# A nanobody against an antibiotic biosynthesis monooxygenase

The target was an antibiotic biosynthesis monooxygenase from Pseudomonadota, possibly a single domain of the full protein. Its binding site combined helices, bearing both nonpolar and charged side chains, with neighboring strands and a loop.

Target sequence: MTIGVVAKLKIKAGHEKEFETVFGELQAAVRANEPGTKQYDLFRSKTDPQTYVVMEQYADAAALDAHRKMPHMAATGPKLMPLLDGAPVIEASDKIS

The binder was a 119-residue nanobody, numbered here sequentially along its chain rather than by an antibody scheme.

Starting nanobody: EVQLVESGGGLVQPGGSLRLSCAASGRTFDTNYMGWFRQAPGQEREFVALIVTSSGTTDYSDSAKGRFTISRDNAKNTVYLQMNSLKPEDTGVYFCAAAIDWRFGDDYWGQGTQVTVSS

Predicted starting complex, target first:
Amino acid sequence: MTIGVVAKLKIKAGHEKEFETVFGELQAAVRANEPGTKQYDLFRSKTDPQTYVVMEQYADAAALDAHRKMPHMAATGPKLMPLLDGAPVIEASDKIS
Amino acid sequence: EVQLVESGGGLVQPGGSLRLSCAASGRTFDTNYMGWFRQAPGQEREFVALIVTSSGTTDYSDSAKGRFTISRDNAKNTVYLQMNSLKPEDTGVYFCAAAIDWRFGDDYWGQGTQVTVSS
């Protein structure tokens, strides 16, 4: 069953453009290589410009598992973690409707 | 399941060094990352260092760069954090983590080991 994931990321002040560039590279790789990933979109908070939200949808649990194990996901960590102000906050949910 | 056991914490004077160890056991072949986080009382858990298990690529928080080194012994499934030039601000509980991806969300965490830097 379709799984939705919301990831909340706070970015260190002054590093927002670098983050958007690195995320854009990840997003392009996801869209090109993950047919089971139905949504992978970046949003910026309207109230805190250092906060971003990634809205993700996966066809099923296997698709989510595959996404997490992709080479482009593994390569992203060293590029993104230094830009974050604190750990990501992740929420996974079943699609009801 | 992955189980993580930290060791090597303790009390040290400013300027001193400690080496933390994290022994991983169980189903470790799916975890692409291992890393260290720390938490001071009343504060949120903060990133310290990571290593990509397949490539050995490492990265560090700003506060750790130049003073801390993460490494891995693949034969022992053990990750180390060498901490040099320790400061009182490094005081906290240090957690080892193993994760499938860089988000480290609800993946595997150890129990933590206390590091106290004071004169």

All interfaces were computer models, and every effect on binding was predicted from them, not measured.

In the starting model, the binder's CDR1 met the target's K69 and the helical stretch from M73 to G77. CDR2 and the framework residues F37 and F47 covered the target's P78, M81 and P82, while CDR3 reached its R68, E56 and nearby nonpolar residues. Each candidate was made from the incumbent, the best design up to then, and compared with it.

## The aspartates facing the target's R68 and K69

The first candidate combined D30→E in CDR1 with D101→T and D107→Y in CDR3, and was a far poorer predicted binder. D30 had formed a salt bridge with the target's K69, and D101 and D107 had each formed one with its R68. Removing both acidic partners of R68 may have mattered, but the candidate had no reliable pose in which to check.

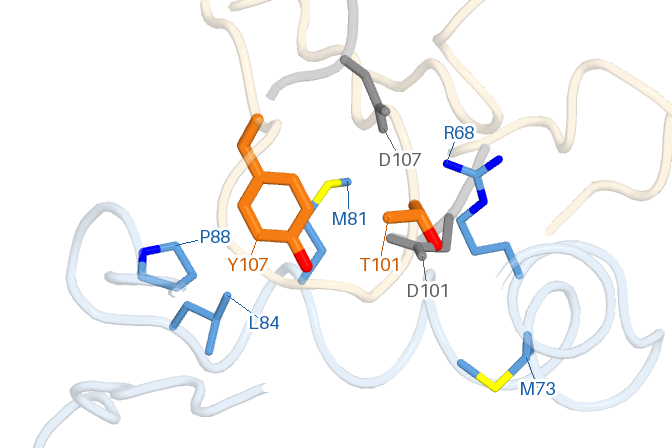
D101→T and D107→Y near the target's R68, M73 and P88, with old side chains gray, new ones orange and target residues blue. In every panel, a dashed line is a polar contact in that particular model; a bond that most other predictions lack is treated as absent in the text.

On its own, D107→I was predicted to destabilize the complex greatly. Isoleucine could not replace the aspartate's salt bridge to the target's R68, and no dependable binding geometry emerged. The starting design apparently needed either that charge or a polar residue at this point in the loop.

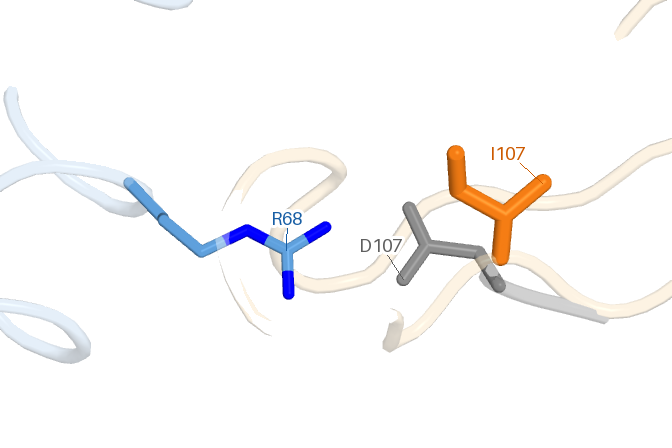
D107→I beside the target's R68, with the variant laid onto the earlier design's pose.

V52→Y in CDR2, together with D101→W, was expected to hurt badly. V52 had rested on the target's P78, and D101 against its R68 and M73. Two larger rings could have crowded these helices, besides costing a salt bridge, but the model was too uncertain to show it.

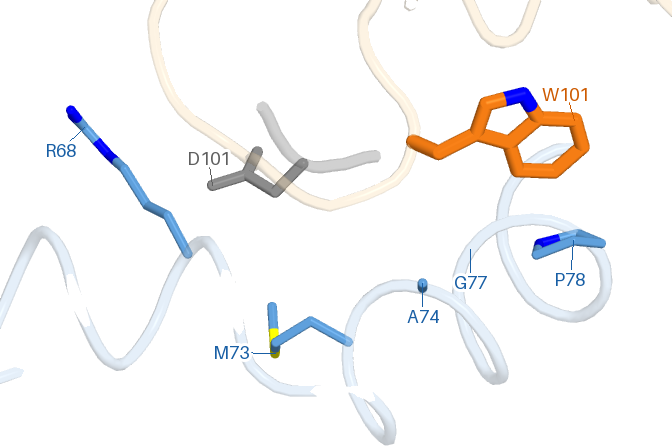
D101→W among the target's R68, M73, A74, G77 and P78.

## The helical face from A74 to P82 of the target

With Y33→V in CDR1, the nanobody was predicted to bind much more weakly. The tyrosine had lain on the target's A74 and G77 and hydrogen-bonded to the backbone of M73, A74 and G77. Valine had neither the reach nor the hydroxyl for that role, and the candidate could not be placed with confidence.

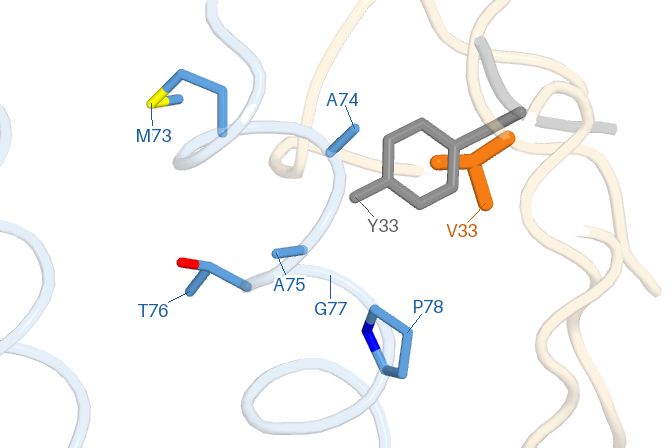
Y33→V against the target's helix from M73 to P78.

D59→A in CDR2 gave a far better predicted binder, which became the incumbent. Alanine touched the same target residues as the aspartate had, P78 and P82, so no new contact explained the gain. A plausible reason was that a carboxylate pressed against proline rings gives up water without finding a partner, a cost that a methyl group avoids.

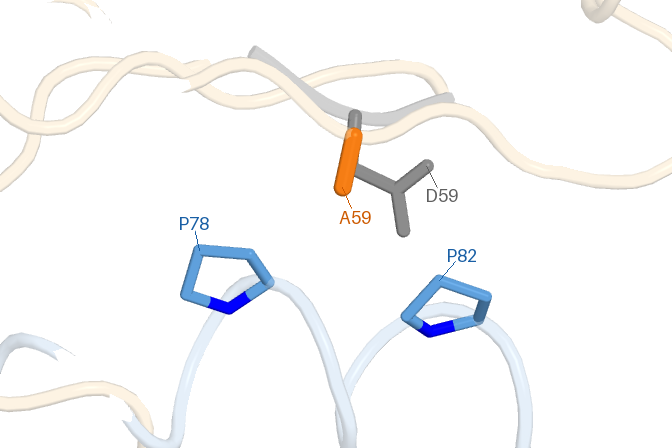
D59→A next to the target's P78 and P82.

## CDR3 between the target's R68 and its strands

Pairing T58→G in CDR2 with D101→A was expected to yield a much weaker binder. Glycine lost the threonine's faint contact with the target's P78, and the neighboring T57 came off that proline too. A101 only grazed the target's R68 and M73, and the salt bridges from both 101 and 107 to R68 disappeared. New contacts, from N32 to the target's R68 backbone and from F37 to its A87, evidently did not compensate.

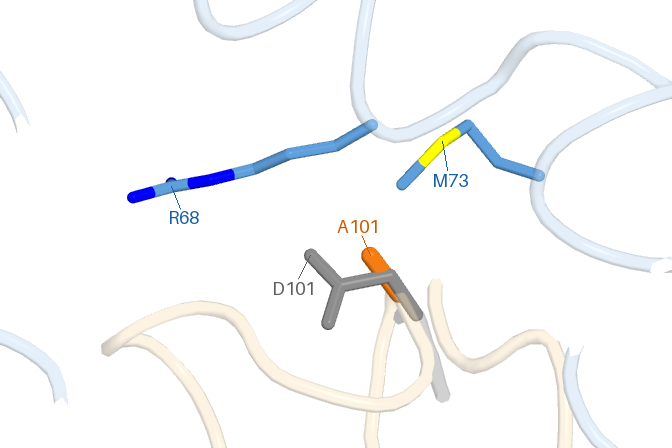
D101→A near the target's R68 and M73.

A candidate carrying D30→T, R103→K and G105→S was predicted to bind about as tightly as the incumbent and was not kept. K103 preserved the salt bridge to the target's E56 without the arginine's close approach to the like-charged R68. S105 picked up the target's I90, and W102 its L26. However, T30 let go of the target's K69 and D107 lost its bridge to R68, so gains and losses may have cancelled.

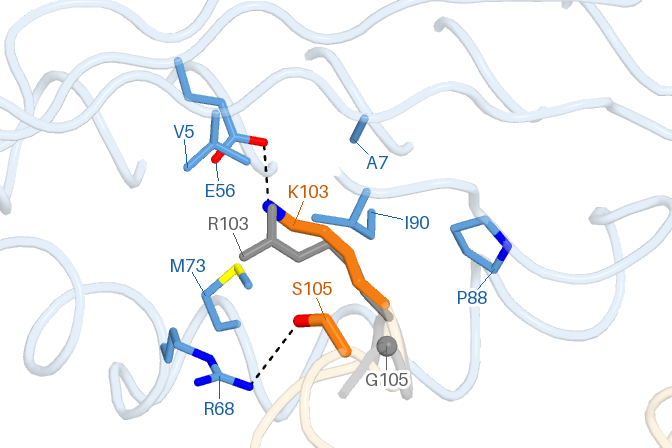
R103→K and G105→S near the target's E56, R68, P88 and I90.

R103→K returned alongside I100→Y, and this pair was predicted to stabilize the complex. Where I100 had touched the target's R68 and K69, Y100 lay against R68 alone, an arrangement suited to an aromatic ring. K103 kept the bridge to the target's E56 and the contacts with P88 and I90, added A7, and again avoided R68. The binder's N32 gained a hydrogen bond to the target's R68 backbone, while D30 and D101 lost their salt bridges. Neither substitution could be credited alone, and both passed into the new incumbent.

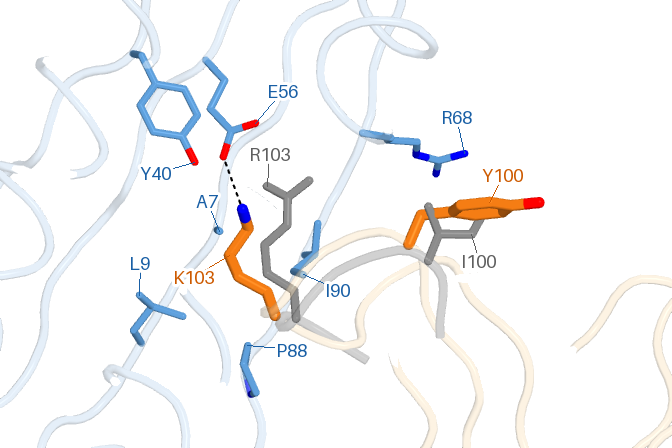
R103→K and I100→Y with the target's A7, E56, R68, P88 and I90.

## CDR1 and its neighbors along the target's helices

The next candidate, with N32→R, Y33→W and D107→E, was expected to be a stronger binder. W33 gave up the tyrosine's backbone hydrogen bonds but spread across the target's M73, A74, G77 and P78. R32 lay against the target's K69 in place of the asparagine's contacts with R68 and A74. Position 107 made no lasting target contact before or after. Elsewhere, W102 reached the target's M81, and D30 regained its bridge to K69, though close to the like-charged D65. All three substitutions were carried forward.

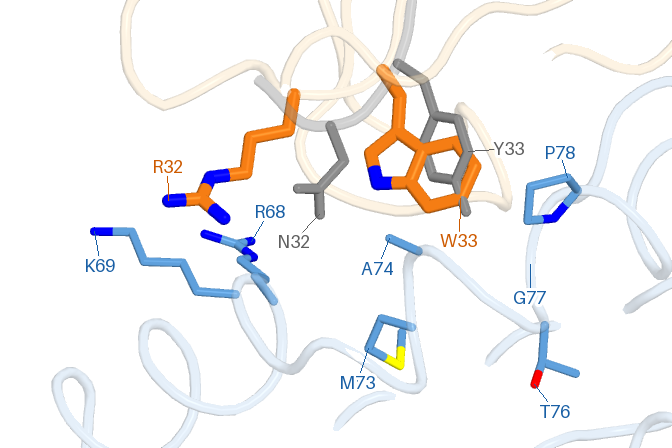
Y33→W and N32→R along the target's R68, K69, M73, A74, G77 and P78.

W33→I, with F104→P and G105→S in CDR3, was predicted to bind far more weakly. Of the tryptophan's target contacts, isoleucine retained only A74. P104 traded the phenylalanine's light touch on the target's M81 for contact with P88 and I90, while S105 merely brushed R68 and I90. Reduced coverage of the helix was a likely cost, although proline could also have reshaped CDR3.

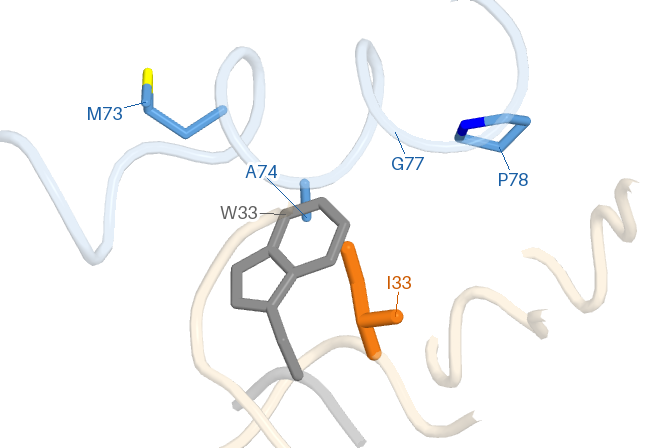
W33→I facing the target's M73, A74, G77 and P78.

A59→S and the reversion Y100→I together made a much poorer predicted binder, with no trustworthy pose. The pair put a hydroxyl where alanine had met the target's P78 and removed the ring from its R68. Either change could have been responsible.

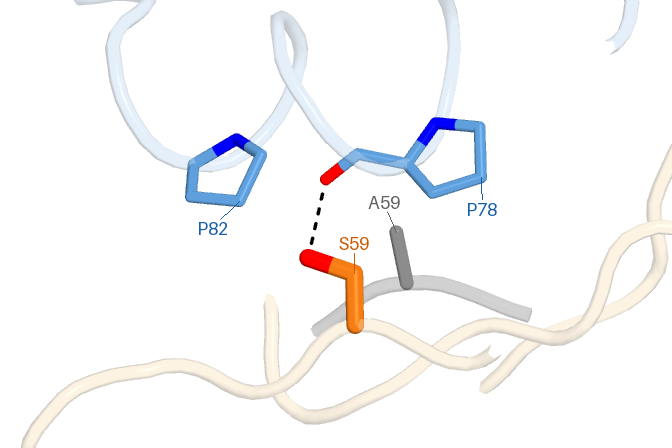
A59→S beside the target's P78 and P82.

The combination of R32→L, L50→R and G105→K was expected to hurt severely. R32 had touched the target's K69, L50 its P78 and M81, and G105 had just skimmed I90. Placing arginine on the nonpolar patch under CDR2 was a reasonable suspect, but the pose was too uncertain to assign blame.

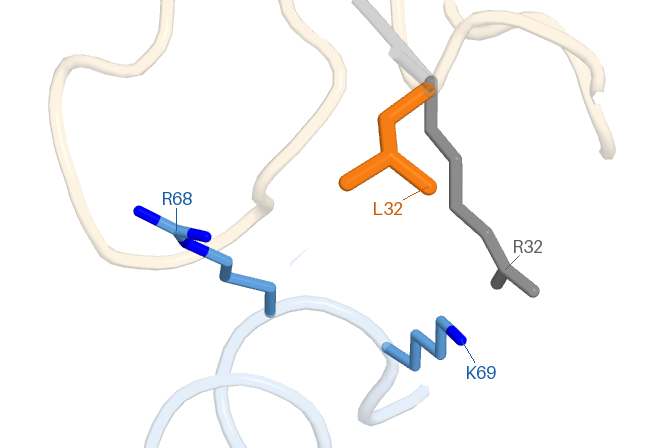
R32→L near the target's R68 and K69, with the variant superimposed on the earlier design's pose.

W33→T alone was predicted to destabilize the complex substantially. The short side chain made no persistent contact with the helix that tryptophan had covered. L50 and V52 picked up the target's G77 and P78, respectively, but W102 lost its L84 and K103 its A7, suggesting that the effect spread into CDR3.

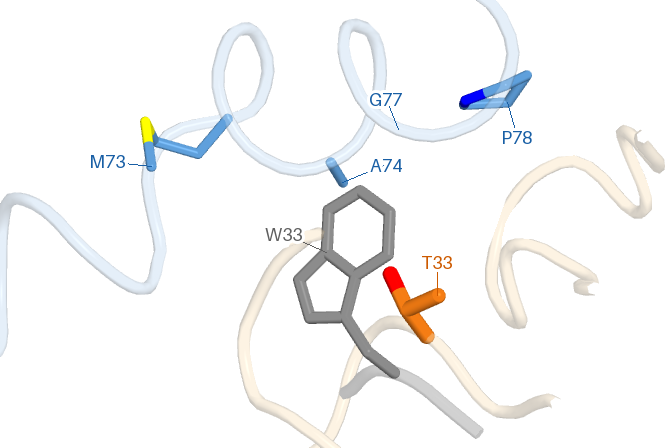
W33→T opposite the target's M73, A74, G77 and P78.

Restoring the original residue with W33→Y also gave a far poorer predicted binder. Tyrosine recovered its hydrogen bonds to the target's backbone, yet packed against only A74 and G77. W102 shifted from the target's M81 and L84 toward L9. In this background, the indole's broad coverage seemed to be worth more than those hydrogen bonds.

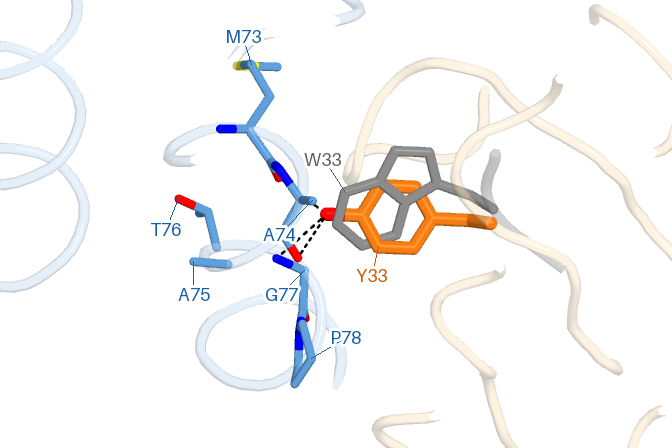
W33→Y along the target's M73 to P78.

## Side chains around the target's G77 and P78

The single substitution W102→N in CDR3 was expected to produce a much weaker binder. The tryptophan had nestled against the target's G77, L80, M81 and L84. A small polar amide was a poor match for that nonpolar surface, which probably explained why no convincing pose was found.

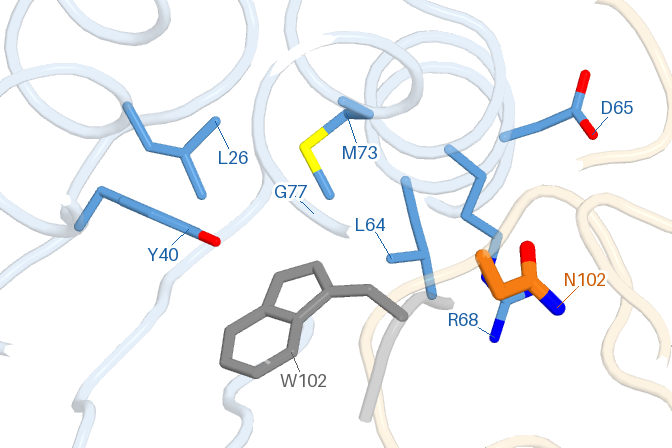
W102→N, overlaid on the earlier design's pose, with the target's L26, Y40, R68, M73 and G77.

Tried by itself, V52→Y was predicted to bind more weakly than the incumbent. Valine had made only glancing contact with the target's A74 and P78, whereas tyrosine settled on A74. The contacts did not explain the loss, but they showed that added packing need not help.

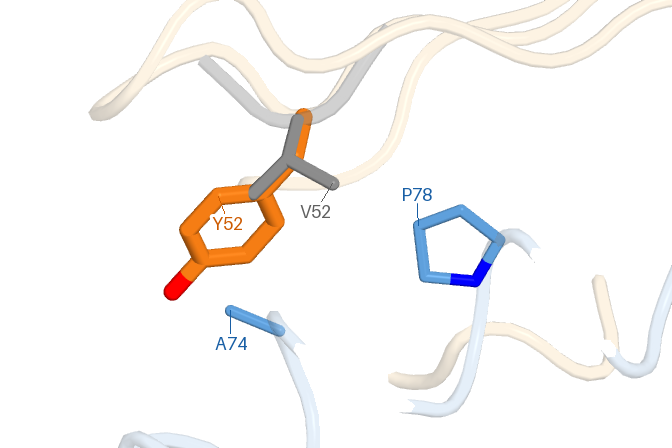
V52→Y next to the target's A74 and P78.

W33→F was expected to hurt considerably. Phenylalanine held on to the target's A74 and P78 but lost M73 and G77. R32 gained hydrogen bonds to the backbone of the target's R68 and K69, while D30 lost its salt bridge. Aromatic character alone appeared insufficient without tryptophan's larger surface.

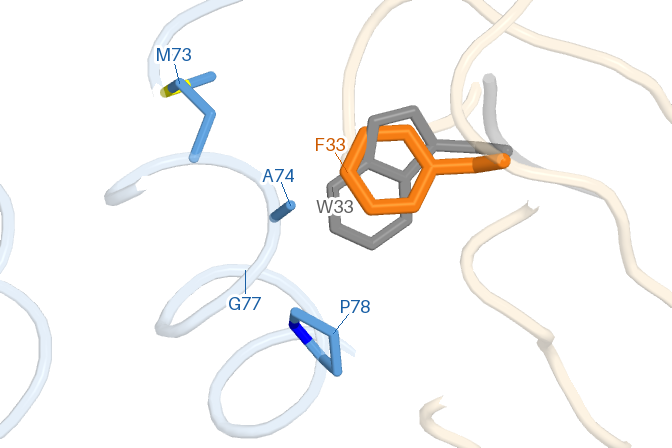
W33→F against the target's M73, A74, G77 and P78.

## The edges of the interface

D101→T with G105→S was a far poorer predicted binder. D101 had been in only slight contact with the target's H67 and M73, and threonine packed against R68 and M73. S105 met the target's I90 more fully than glycine had. Meanwhile W33 lost the target's M73 and A74, so the added contacts may have come at the expense of more valuable ones.

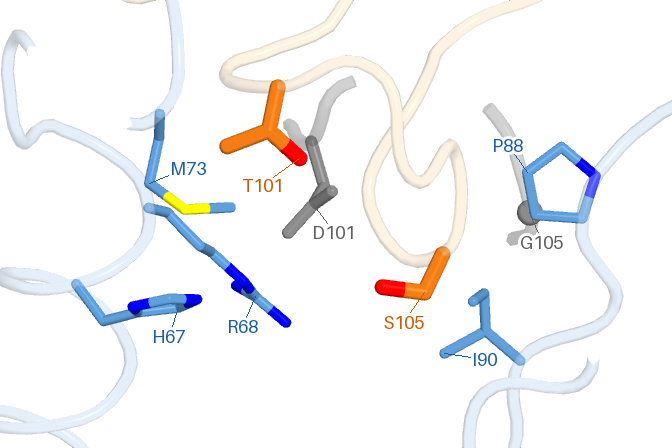
D101→T and G105→S with the target's H67, R68, M73, P88 and I90.

D30→W, V52→A and F104→D were together predicted to destabilize the complex greatly. The set removed D30's salt bridge to the target's K69, shortened a side chain near its A74 and P78, and put a charge where F104 had grazed M81. With no reliable pose, these effects could not be separated.

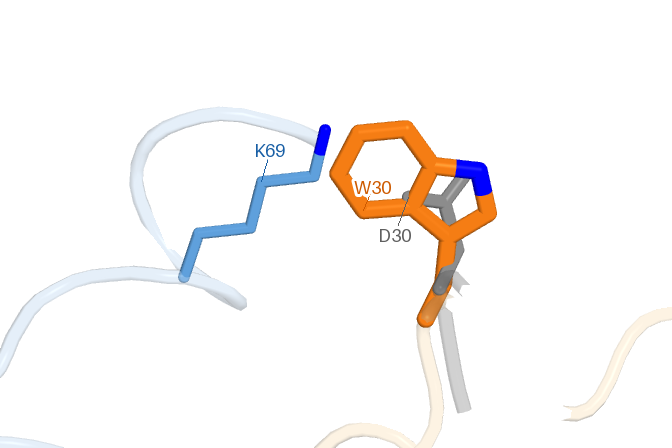
D30→W beside the target's K69.

## The whole interface

The best design overall carried N32→R, Y33→W, D59→A, I100→Y, R103→K and D107→E. It was expected to be a far stronger binder than the starting nanobody, and its interface was modelled with confidence.

Final nanobody: EVQLVESGGGLVQPGGSLRLSCAASGRTFDTRWMGWFRQAPGQEREFVALIVTSSGTTAYSDSAKGRFTISRDNAKNTVYLQMNSLKPEDTGVYFCAAAYDWKFGDEYWGQGTQVTVSS

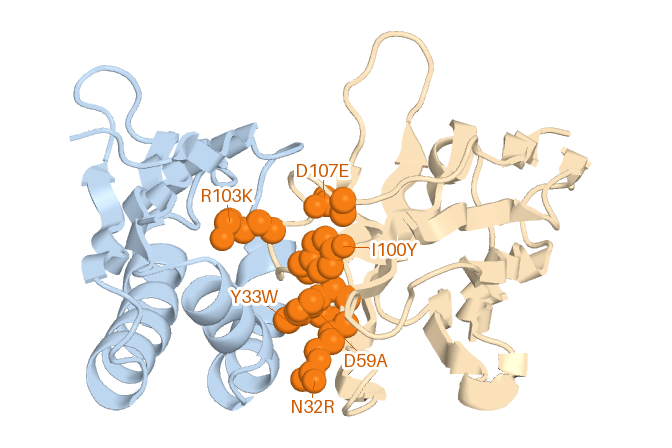
The whole final complex, with the target pale blue, the binder pale orange and side chains that differ from the start shown as orange spheres.

The predictions favored broad nonpolar coverage of the target's helical surface. The clearest preferences were for tryptophan at binder position 33, spanning the target's M73, A74, G77 and P78, and at 102, against its G77, L80, M81 and L84. Small, nonpolar alanine was strongly preferred to aspartate at 59, beside the target's P78. The binder's F37, F47 and L50 completed the cover over the target's M81, though none was tested alone.

Around that core, the favored design placed Y100 on the target's R68, R32 and D30 at its K69, and K103 in a salt bridge with its E56. Support for these choices was less direct, because they were only varied in combinations. Salt bridges to the target's R68 were absent from the best design, yet every candidate that removed the acid at binder position 101 or 107 fared much worse, which argued for keeping both acidic.

The predictions thus weighed against shrinking either tryptophan, putting charge on the target's proline and methionine patch, placing a bulky ring at binder position 52, or adding peripheral contacts that drew W33 off the helix.